User: The target is the RNA polymerase-binding transcription factor DksA from Micromonosporaceae: MTSTVHNPAELLRDTLEEQFRTHTDQLTELTVFSRQPDLGGYDRDTLNGLIASARQGVADAAQALRRMSEGTYGICERCQASIPVGRLEILPHARFCVPCQQKQVG

The starting design is a 76-residue minibinder: MEELERRYSSRRVREGLREVRKLRRIYEASIEGASPEERERKAKRFEFFLEILVNGIIRDFDEEEAREFLRLVREQ

A model of the two together, with the target as the first chain:
Amino acid sequence: MTSTVHNPAELLRDTLEEQFRTHTDQLTELTVFSRQPDLGGYDRDTLNGLIASARQGVADAAQALRRMSEGTYGICERCQASIPVGRLEILPHARFCVPCQQKQVG
Amino acid sequence: MEELERRYSSRRVREGLREVRKLRRIYEASIEGASPEERERKAKRFEFFLEILVNGIIRDFDEEEAREFLRLVREQ
Repeated sequence: MTSTVHNPAELLRDTLEEQFRTHTDQLTELTVFSRQPDLGGYDRDTLNGLIASARQGVADAAQALRRMSEGTYGICERCQASIPVGRLEILPHARFCVPCQQKQVG
Repeated sequence: MEELERRYSSRRVREGLREVRKLRRIYEASIEGASPEERERKAKRFEFFLEILVNGIIRDFDEEEAREFLRLVREQ
């Protein structure tokens, strides 16, 4: 007799795997789209911003999946505090708590 | 004017909404005179770009700001 045990981390992993695939597809499509001579009517700064956001999304999803495997998911990478659950509900791949995300210095 | 909006929404929320409206205006211009098939394809592209833009905007928001922003985007 066997039964499957489901837990919230398993559901979040499936979600993050789908997000990784989706963001990868988004980045690919944006990159191809941005090579059009007329940029499809979009200005270059808008497309560059979208590409940067999509690239970050791929990296975030990949790192979130790795941290789930390591047992560190949901812990801020900069200050090591727990990331608030409300933030994870909106951004399940978040790497930083809000203060650390806002304090990024170049 | 927008003075009341400023009193009830943070400046970051209002600036993010401005970026959403800019993207929406570009989309709306792109479908003028377009065939039904082109409109559907461009609408899917707009939803696609909008999702990317919104996710990028809310990365710096706290939970309350993010919820308010997402609600307002849906109302547009």

Where does it sit?

Expert: It spans two patches. At one, binder Phe49 nestles among target Leu30, Phe33, Tyr42, Leu47 and Leu50, while the binder's first helix meets target Tyr42 and Asp43. At the other, binder residues 58 to 67 lie against the target's Gly86 to Gln102 region. All structures and outcomes here are computed predictions, not measurements.

User: What does L23F/G56A/A66S do?

Expert: Predicted binding is about the same, so the starting design remains the parent. Phe23 keeps target Tyr42 and also reaches Leu50, while binder Ala56 and Ser66 gain no partners. Elsewhere, binder Phe49 loses target Leu50, and Arg67 loses its salt bridge to target Glu89, so gains and losses may cancel.

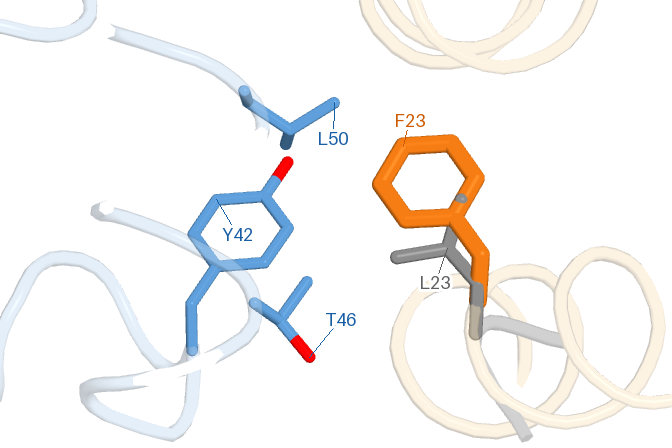
L23F beside target Tyr42, Thr46 and Leu50, with the old side chain gray, the new one orange and target residues blue. Throughout, dashed lines are the polar contacts of just the one model drawn; the text follows the consensus of the predictions, so the two can differ.

User: And S30A/R59L/F61L?

Expert: This design is predicted to improve binding and becomes the parent. Leu59 gives up arginine's contacts with target Gln56 and Asp60, including a salt bridge, but keeps Gln101 and a backbone hydrogen bond to Arg87. In the binder's loop, Leu61 adds another backbone bond to target Arg87, while Ala30 has no lasting contact. The loop may sit better, though no single replacement can be credited.

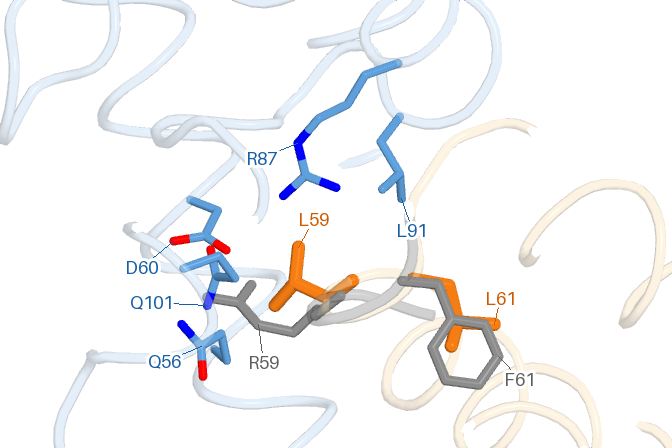
R59L and F61L with target Gln56, Asp60, Arg87 and Gln101.

User: What about I58L/D60N/E63R?

Expert: It underperforms the parent in silico. Leu58 and Asn60 retain target Leu91 and Gln102. Arg63 removes a negative charge near target Glu89, which sounds useful, but forms no salt bridge and leaves target Gly86. The binder shifts, and its Lys22 and Leu23 lose target Asp43 and Tyr42.

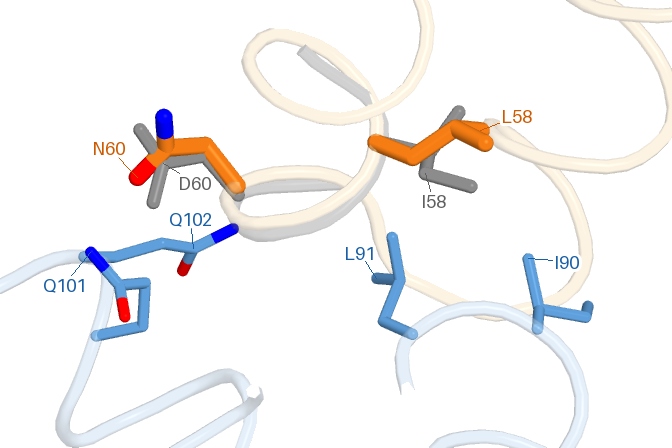
D60N and I58L near target Leu91 and Gln102, with the old binder laid onto the new pose.

User: How does L23F/F48K/G56R fare?

Expert: Predicted binding is essentially unchanged, and the parent stays. Phe23 trades target Tyr42 for Leu50, Lys48 keeps target Gln26 but loses Glu29, and the long Arg56 reaches target Ser53. A salt bridge from binder Arg45 to target Glu29 appears as the one to Asp43 disappears, perhaps an even exchange.

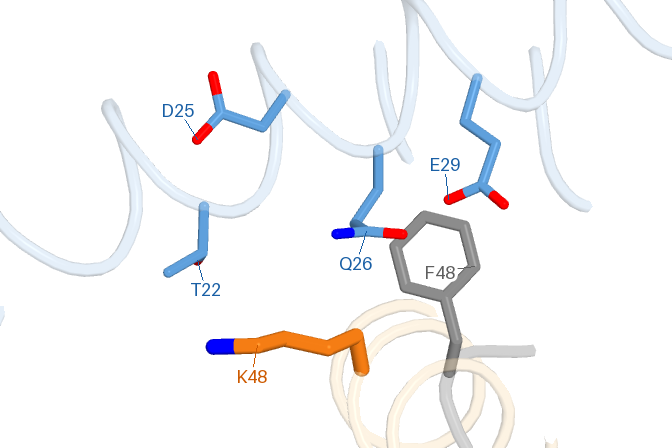
F48K with target Thr22, Asp25, Gln26 and Glu29.

User: And R12K/F49E/I58V?

Expert: Predicted binding is far weaker. Of the target pocket that held phenylalanine, Glu49 touches only Leu50, and the binder moves, its first helix losing target Tyr42 and Asp43. Binder Lys12 and Val58 make much the same contacts as before, so a charge in a hydrophobic pocket is the likeliest cause.

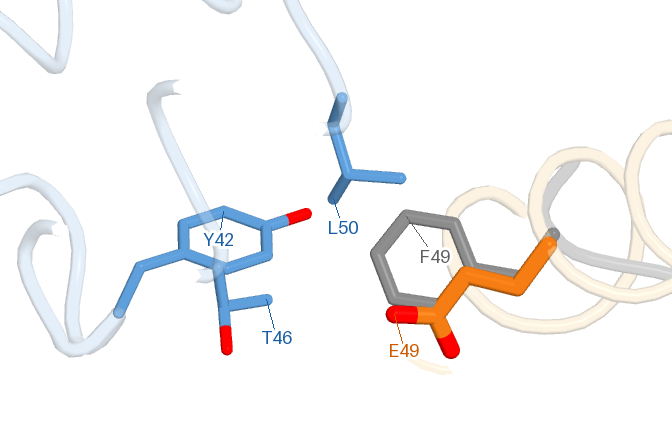
F49E with target Tyr42, Thr46 and Leu50, the old binder overlaid on the new pose.

User: What happens with I58T/D62W/E63Q?

Expert: It is expected to hurt badly. Locally it looks reasonable: Thr58 still meets target Leu91, Trp62 lies against target Val98 and Pro99, and Gln63 bonds to the backbone of target Arg87. However, the binder repositions and first-helix contacts with target Tyr42 and Asp43 break, which may outweigh those gains.

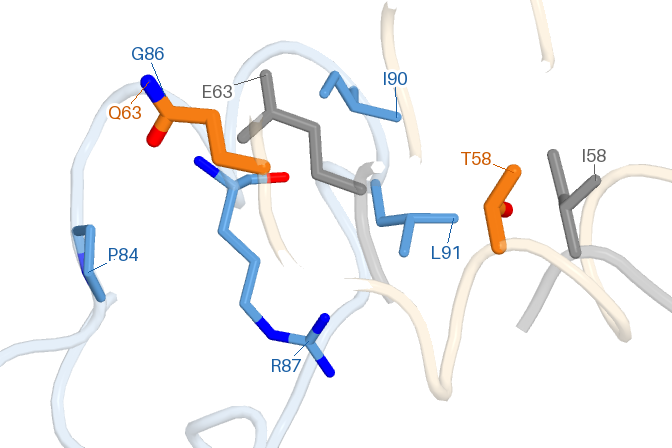
E63Q and I58T with target Gly86, Arg87 and Leu91.

User: And K22M/E51M/L61M?

Expert: This is predicted to impair binding severely. Uncharged Met22 cannot keep the salt bridge to target Asp43, and binder Leu23 and Ile26 come off target Tyr42. Met51 picks up target His23, and Met61 preserves the backbone bond to target Arg87, so the loosened first helix seems the better explanation.

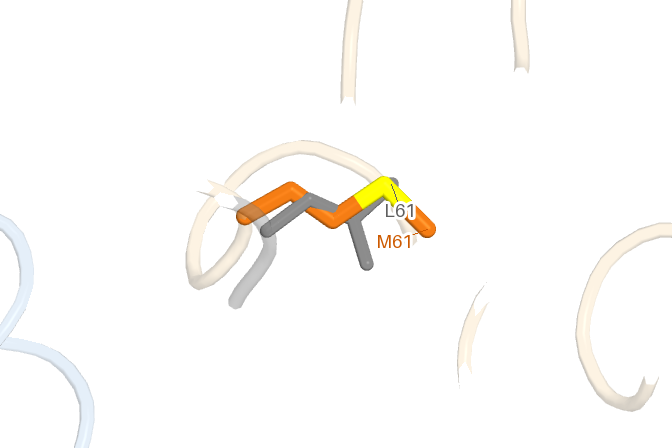
L61M, with the old binder laid onto the new pose and no target residue near enough to draw.

User: What does Y27L/F49Y/R67E do?

Expert: It greatly underperforms in silico, and the binder cannot be placed reliably, so there are no new contacts to interpret. Plausibly, Tyr49 brings a hydroxyl into the hydrophobic pocket, or Glu67 repels target Glu89, formerly its salt-bridge partner. Binder Tyr27 has no stable target contact in the parent.

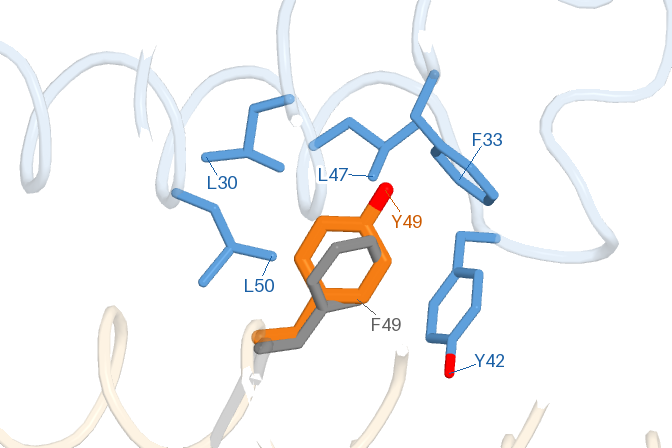
F49Y laid onto the parent's pose, among target Leu30, Phe33, Tyr42, Leu47 and Leu50.

User: How about F49L/I58V/E63D?

Expert: Predicted binding is much weaker. Leu49 keeps target Tyr42 and Leu50 but loses Leu30, Phe33 and Leu47, suggesting that the pocket needs reach as well as hydrophobicity. Val58 retains target Leu91, while the shorter Asp63 leaves target Gly86. Either could share the blame.

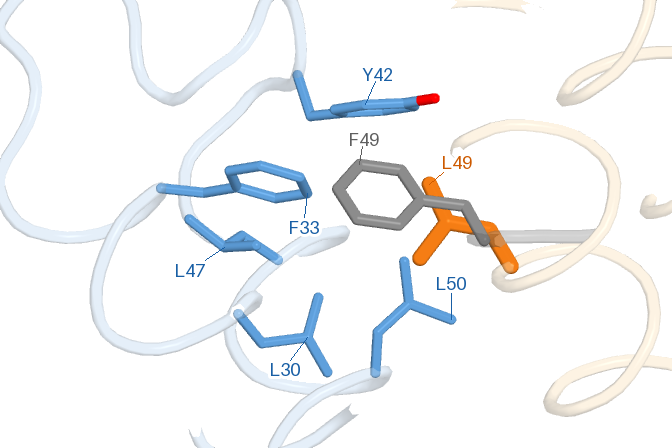
F49L with target Leu30, Phe33, Tyr42, Leu47 and Leu50.

User: And L59S/D60H/E63S?

Expert: These replacements are expected to hurt. Ser59 and His60 keep their backbone bonds to target Arg87 and Gln102, and Ser63 swaps packing against target Gly86 for a bond to Arg87's backbone. Across the interface, the first helix again loses contacts with target Tyr42 and Asp43, a possible indirect cost.

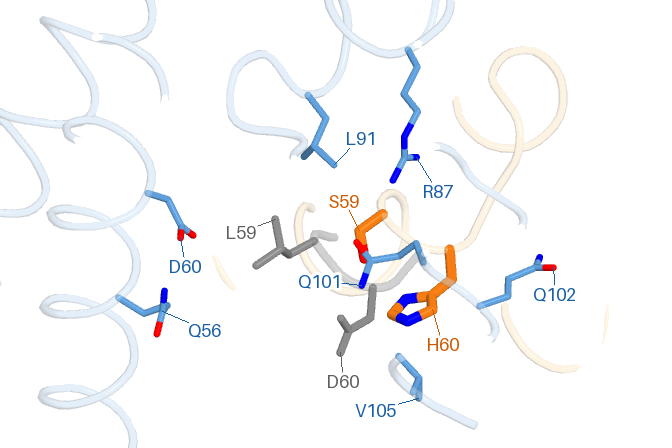
L59S and D60H with target Arg87, Gln101 and Gln102.

User: What about I26Q/A29R/E51S?

Expert: It outperforms the parent in silico and takes its place. Where Ile26 touches only target Tyr42, binder Gln26 also hydrogen-bonds to target Asp43 and Thr46. Arg29, at a previously idle position, takes over the salt bridge to target Asp43 from binder Lys22. Binder Ser51 stays peripheral. Polar partners appear to suit this edge of the site, though the replacements are not tested separately.

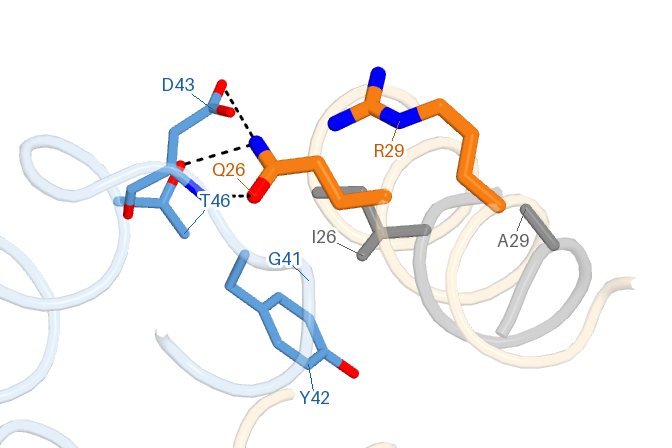
I26Q and A29R with target Gly41, Tyr42, Asp43 and Thr46.

User: And L23H/I52V/E63D?

Expert: It is predicted to impair binding sharply, leaving no trustworthy pose to explain why. In the parent, Leu23 rests on target Tyr42, Ile52 on target Leu30 and Leu50, and Glu63 bonds to the backbone of target Gly86 and Arg87. More polar or shorter side chains might disturb any of these.

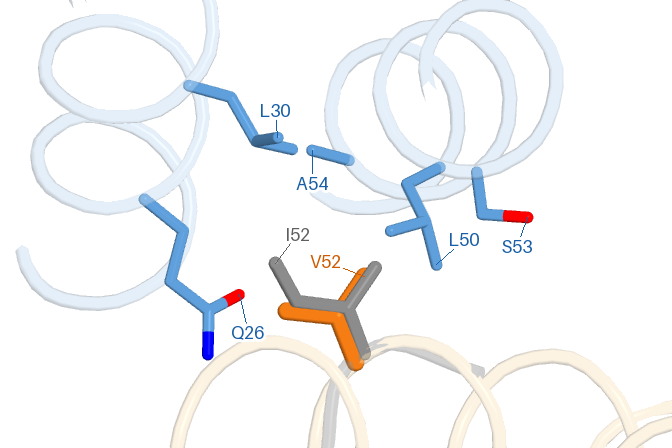
I52V laid onto the parent's pose, near target Leu30, Leu50 and Ser53.

User: How does I31A/F49M/D62S compare?

Expert: It roughly ties in silico and is not kept. Met49 holds all of phenylalanine's target partners except Leu47, perhaps because its flexible chain reaches where branched leucine does not. Ser62 only grazes target Val98, which aspartate packs against, and binder position 31 stays off the interface.

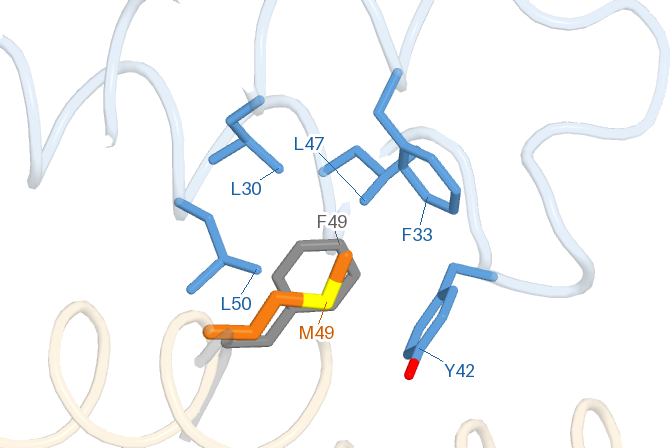
F49M among target Leu30, Phe33, Tyr42, Leu47 and Leu50.

User: And I52V/L59R/E63A?

Expert: Predicted binding holds level, so the parent stays. Val52 keeps target Gln26, Leu30 and Leu50 and makes a backbone bond to Ser53. Arg59 adds target Gln56, while Ala63 gives up glutamate's hydrogen bonds but still touches target Gly86. Valine thus seems unlikely to explain the L23H/I52V/E63D result alone.

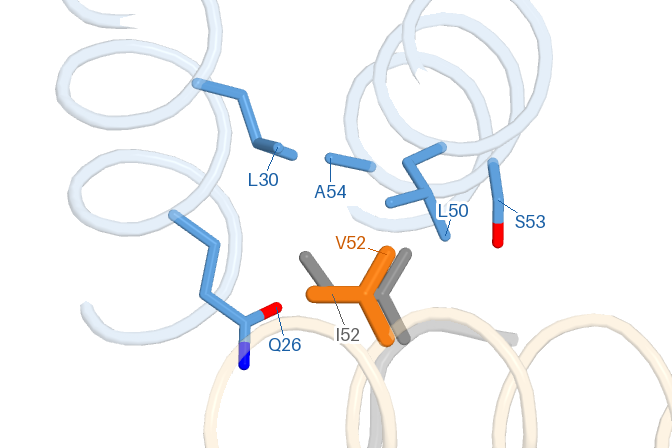
I52V with target Gln26, Leu30, Leu50 and Ser53.

User: What does F48M/I52V/E63A do?

Expert: It is expected to help, and becomes the parent. Met48 keeps target Gln26 and Glu29 and adds Leu30. Val52 adds target Ala54 to isoleucine's contacts, and Ala63 stays on target Gly86. The previous design shares these last two replacements, so the advantage probably comes from Met48, from keeping Leu59, or both.

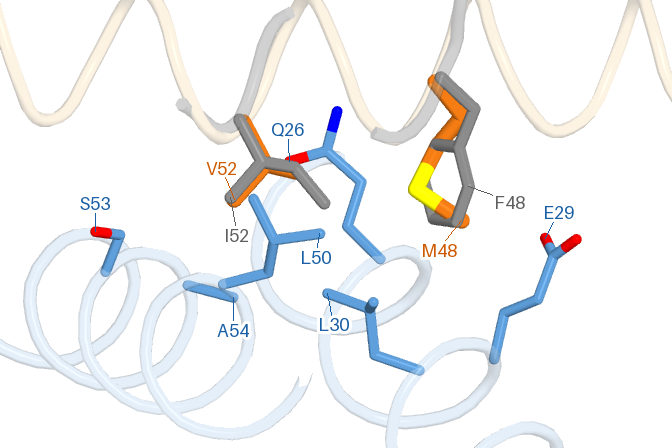
I52V and F48M with target Gln26, Glu29, Leu30 and Ala54.

User: And F49I/V52D/L59R?

Expert: Predicted binding is far weaker. Ile49 has no lasting hold on the pocket, and Asp52 exchanges valine's broad packing for a hydrogen bond to target Ser53. Arg59 adds target Leu91, but the binder shifts and its first helix leaves target Tyr42. Branching at 49 and charge at 52 probably disrupt the hydrophobic center.

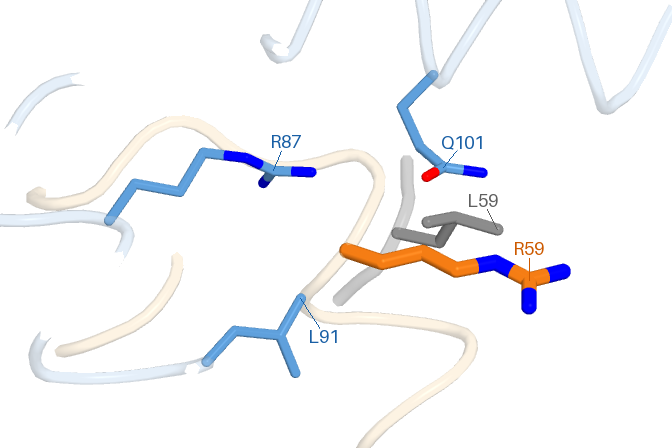
L59R with target Arg87, Leu91 and Gln101, the old binder overlaid on the new pose.

User: What about R12Q/L61F/D62N?

Expert: It is expected to make little difference and is not carried forward. Gln12 still hydrogen-bonds to target Gln102, though without arginine's packing, and Asn62 remains at the fringe of target Val98. Phe61 keeps the backbone bond to target Arg87, so that bond does not require leucine.

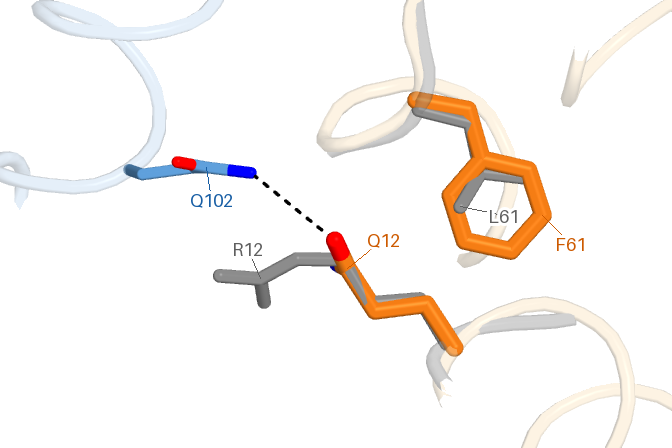
L61F and R12Q with target Gln102.

User: And R12K/L23Y/A63L?

Expert: This design underperforms by a wide margin in silico, with no dependable pose to read contacts from. Bulkier side chains might crowd target Tyr42 and Gly86, where binder Leu23 and Ala63 sit in the parent. Lysine might also lose Arg12's hold on target Gln102.

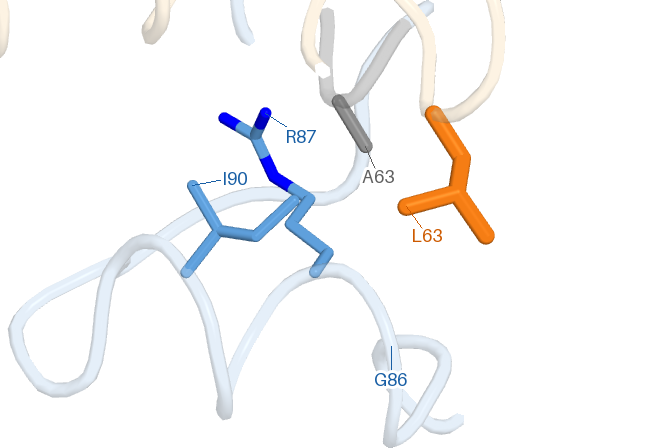
A63L with target Gly86, Arg87 and Ile90.

User: How does D60E/L61F/A66K fare?

Expert: It is predicted to impair binding. Glu60 and Phe61 lose the backbone bonds to target Gln102 and Arg87, and Lys66, like alanine, only brushes target Ile90. Binder Ile58 also leaves target Leu91, and Leu59's backbone bond breaks. Since Phe61 is tolerated elsewhere, the other replacements or the combination may be unseating this segment.

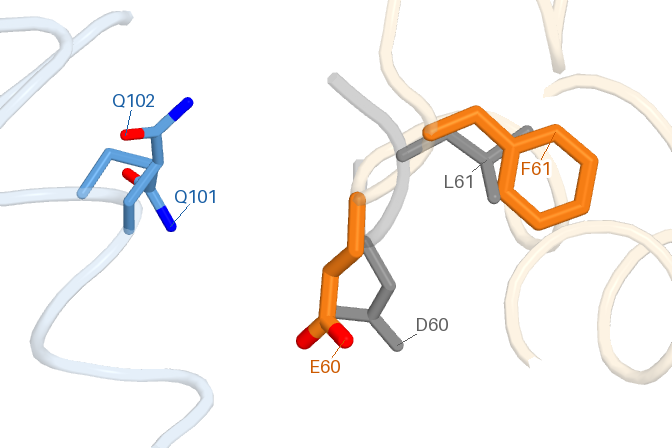
D60E and L61F with target Gln101 and Gln102.

User: Which design comes out best overall?

Expert: The one combining S30A/R59L/F61L, I26Q/A29R/E51S and F48M/I52V/E63A. Its predicted binding is far stronger than the starting design's, and its interface is modelled with confidence.

Its sequence is: MEELERRYSSRRVREGLREVRKLRRQYERAIEGASPEERERKAKRFEMFLSVLVNGIILDLDAEEAREFLRLVREQ

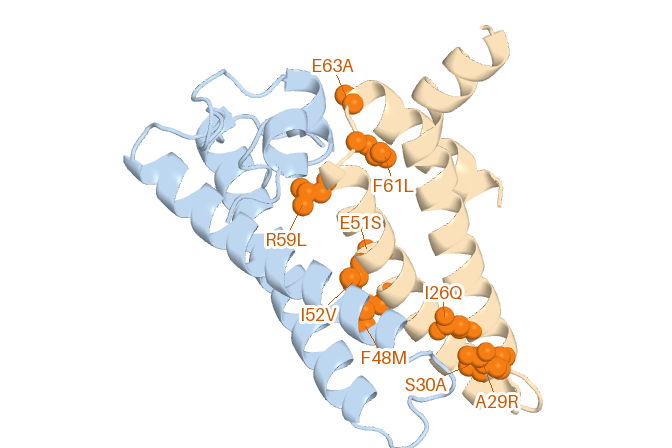
The whole final complex, with the target pale blue, the binder pale orange and side chains that differ from the start as orange spheres.

User: What does this target want from a binder?

Expert: The predictions favor a hydrophobic center on the second helix: phenylalanine at 49, with methionine tolerated, flanked by Met48 and Val52 over target Leu30 and its neighbors. On the first helix, they favor Leu23 against target Tyr42, with a hydrogen-bonding Gln26 and a positive Arg29 facing target Asp43.

At the other patch, they favor binder Ile58 on target Leu91, backbone bonds from positions 59 to 61 to target Arg87 and Gln102, a small Ala63 against target Gly86, and Arg67 paired with target Glu89.

They argue against glutamate, tyrosine, leucine or isoleucine at 49, aspartate at 52, histidine or tyrosine at 23, and glutamate at 67, though each appears only alongside other replacements. They also tend to disfavor new contacts that come at the cost of the first helix's hold on target Tyr42 and Asp43.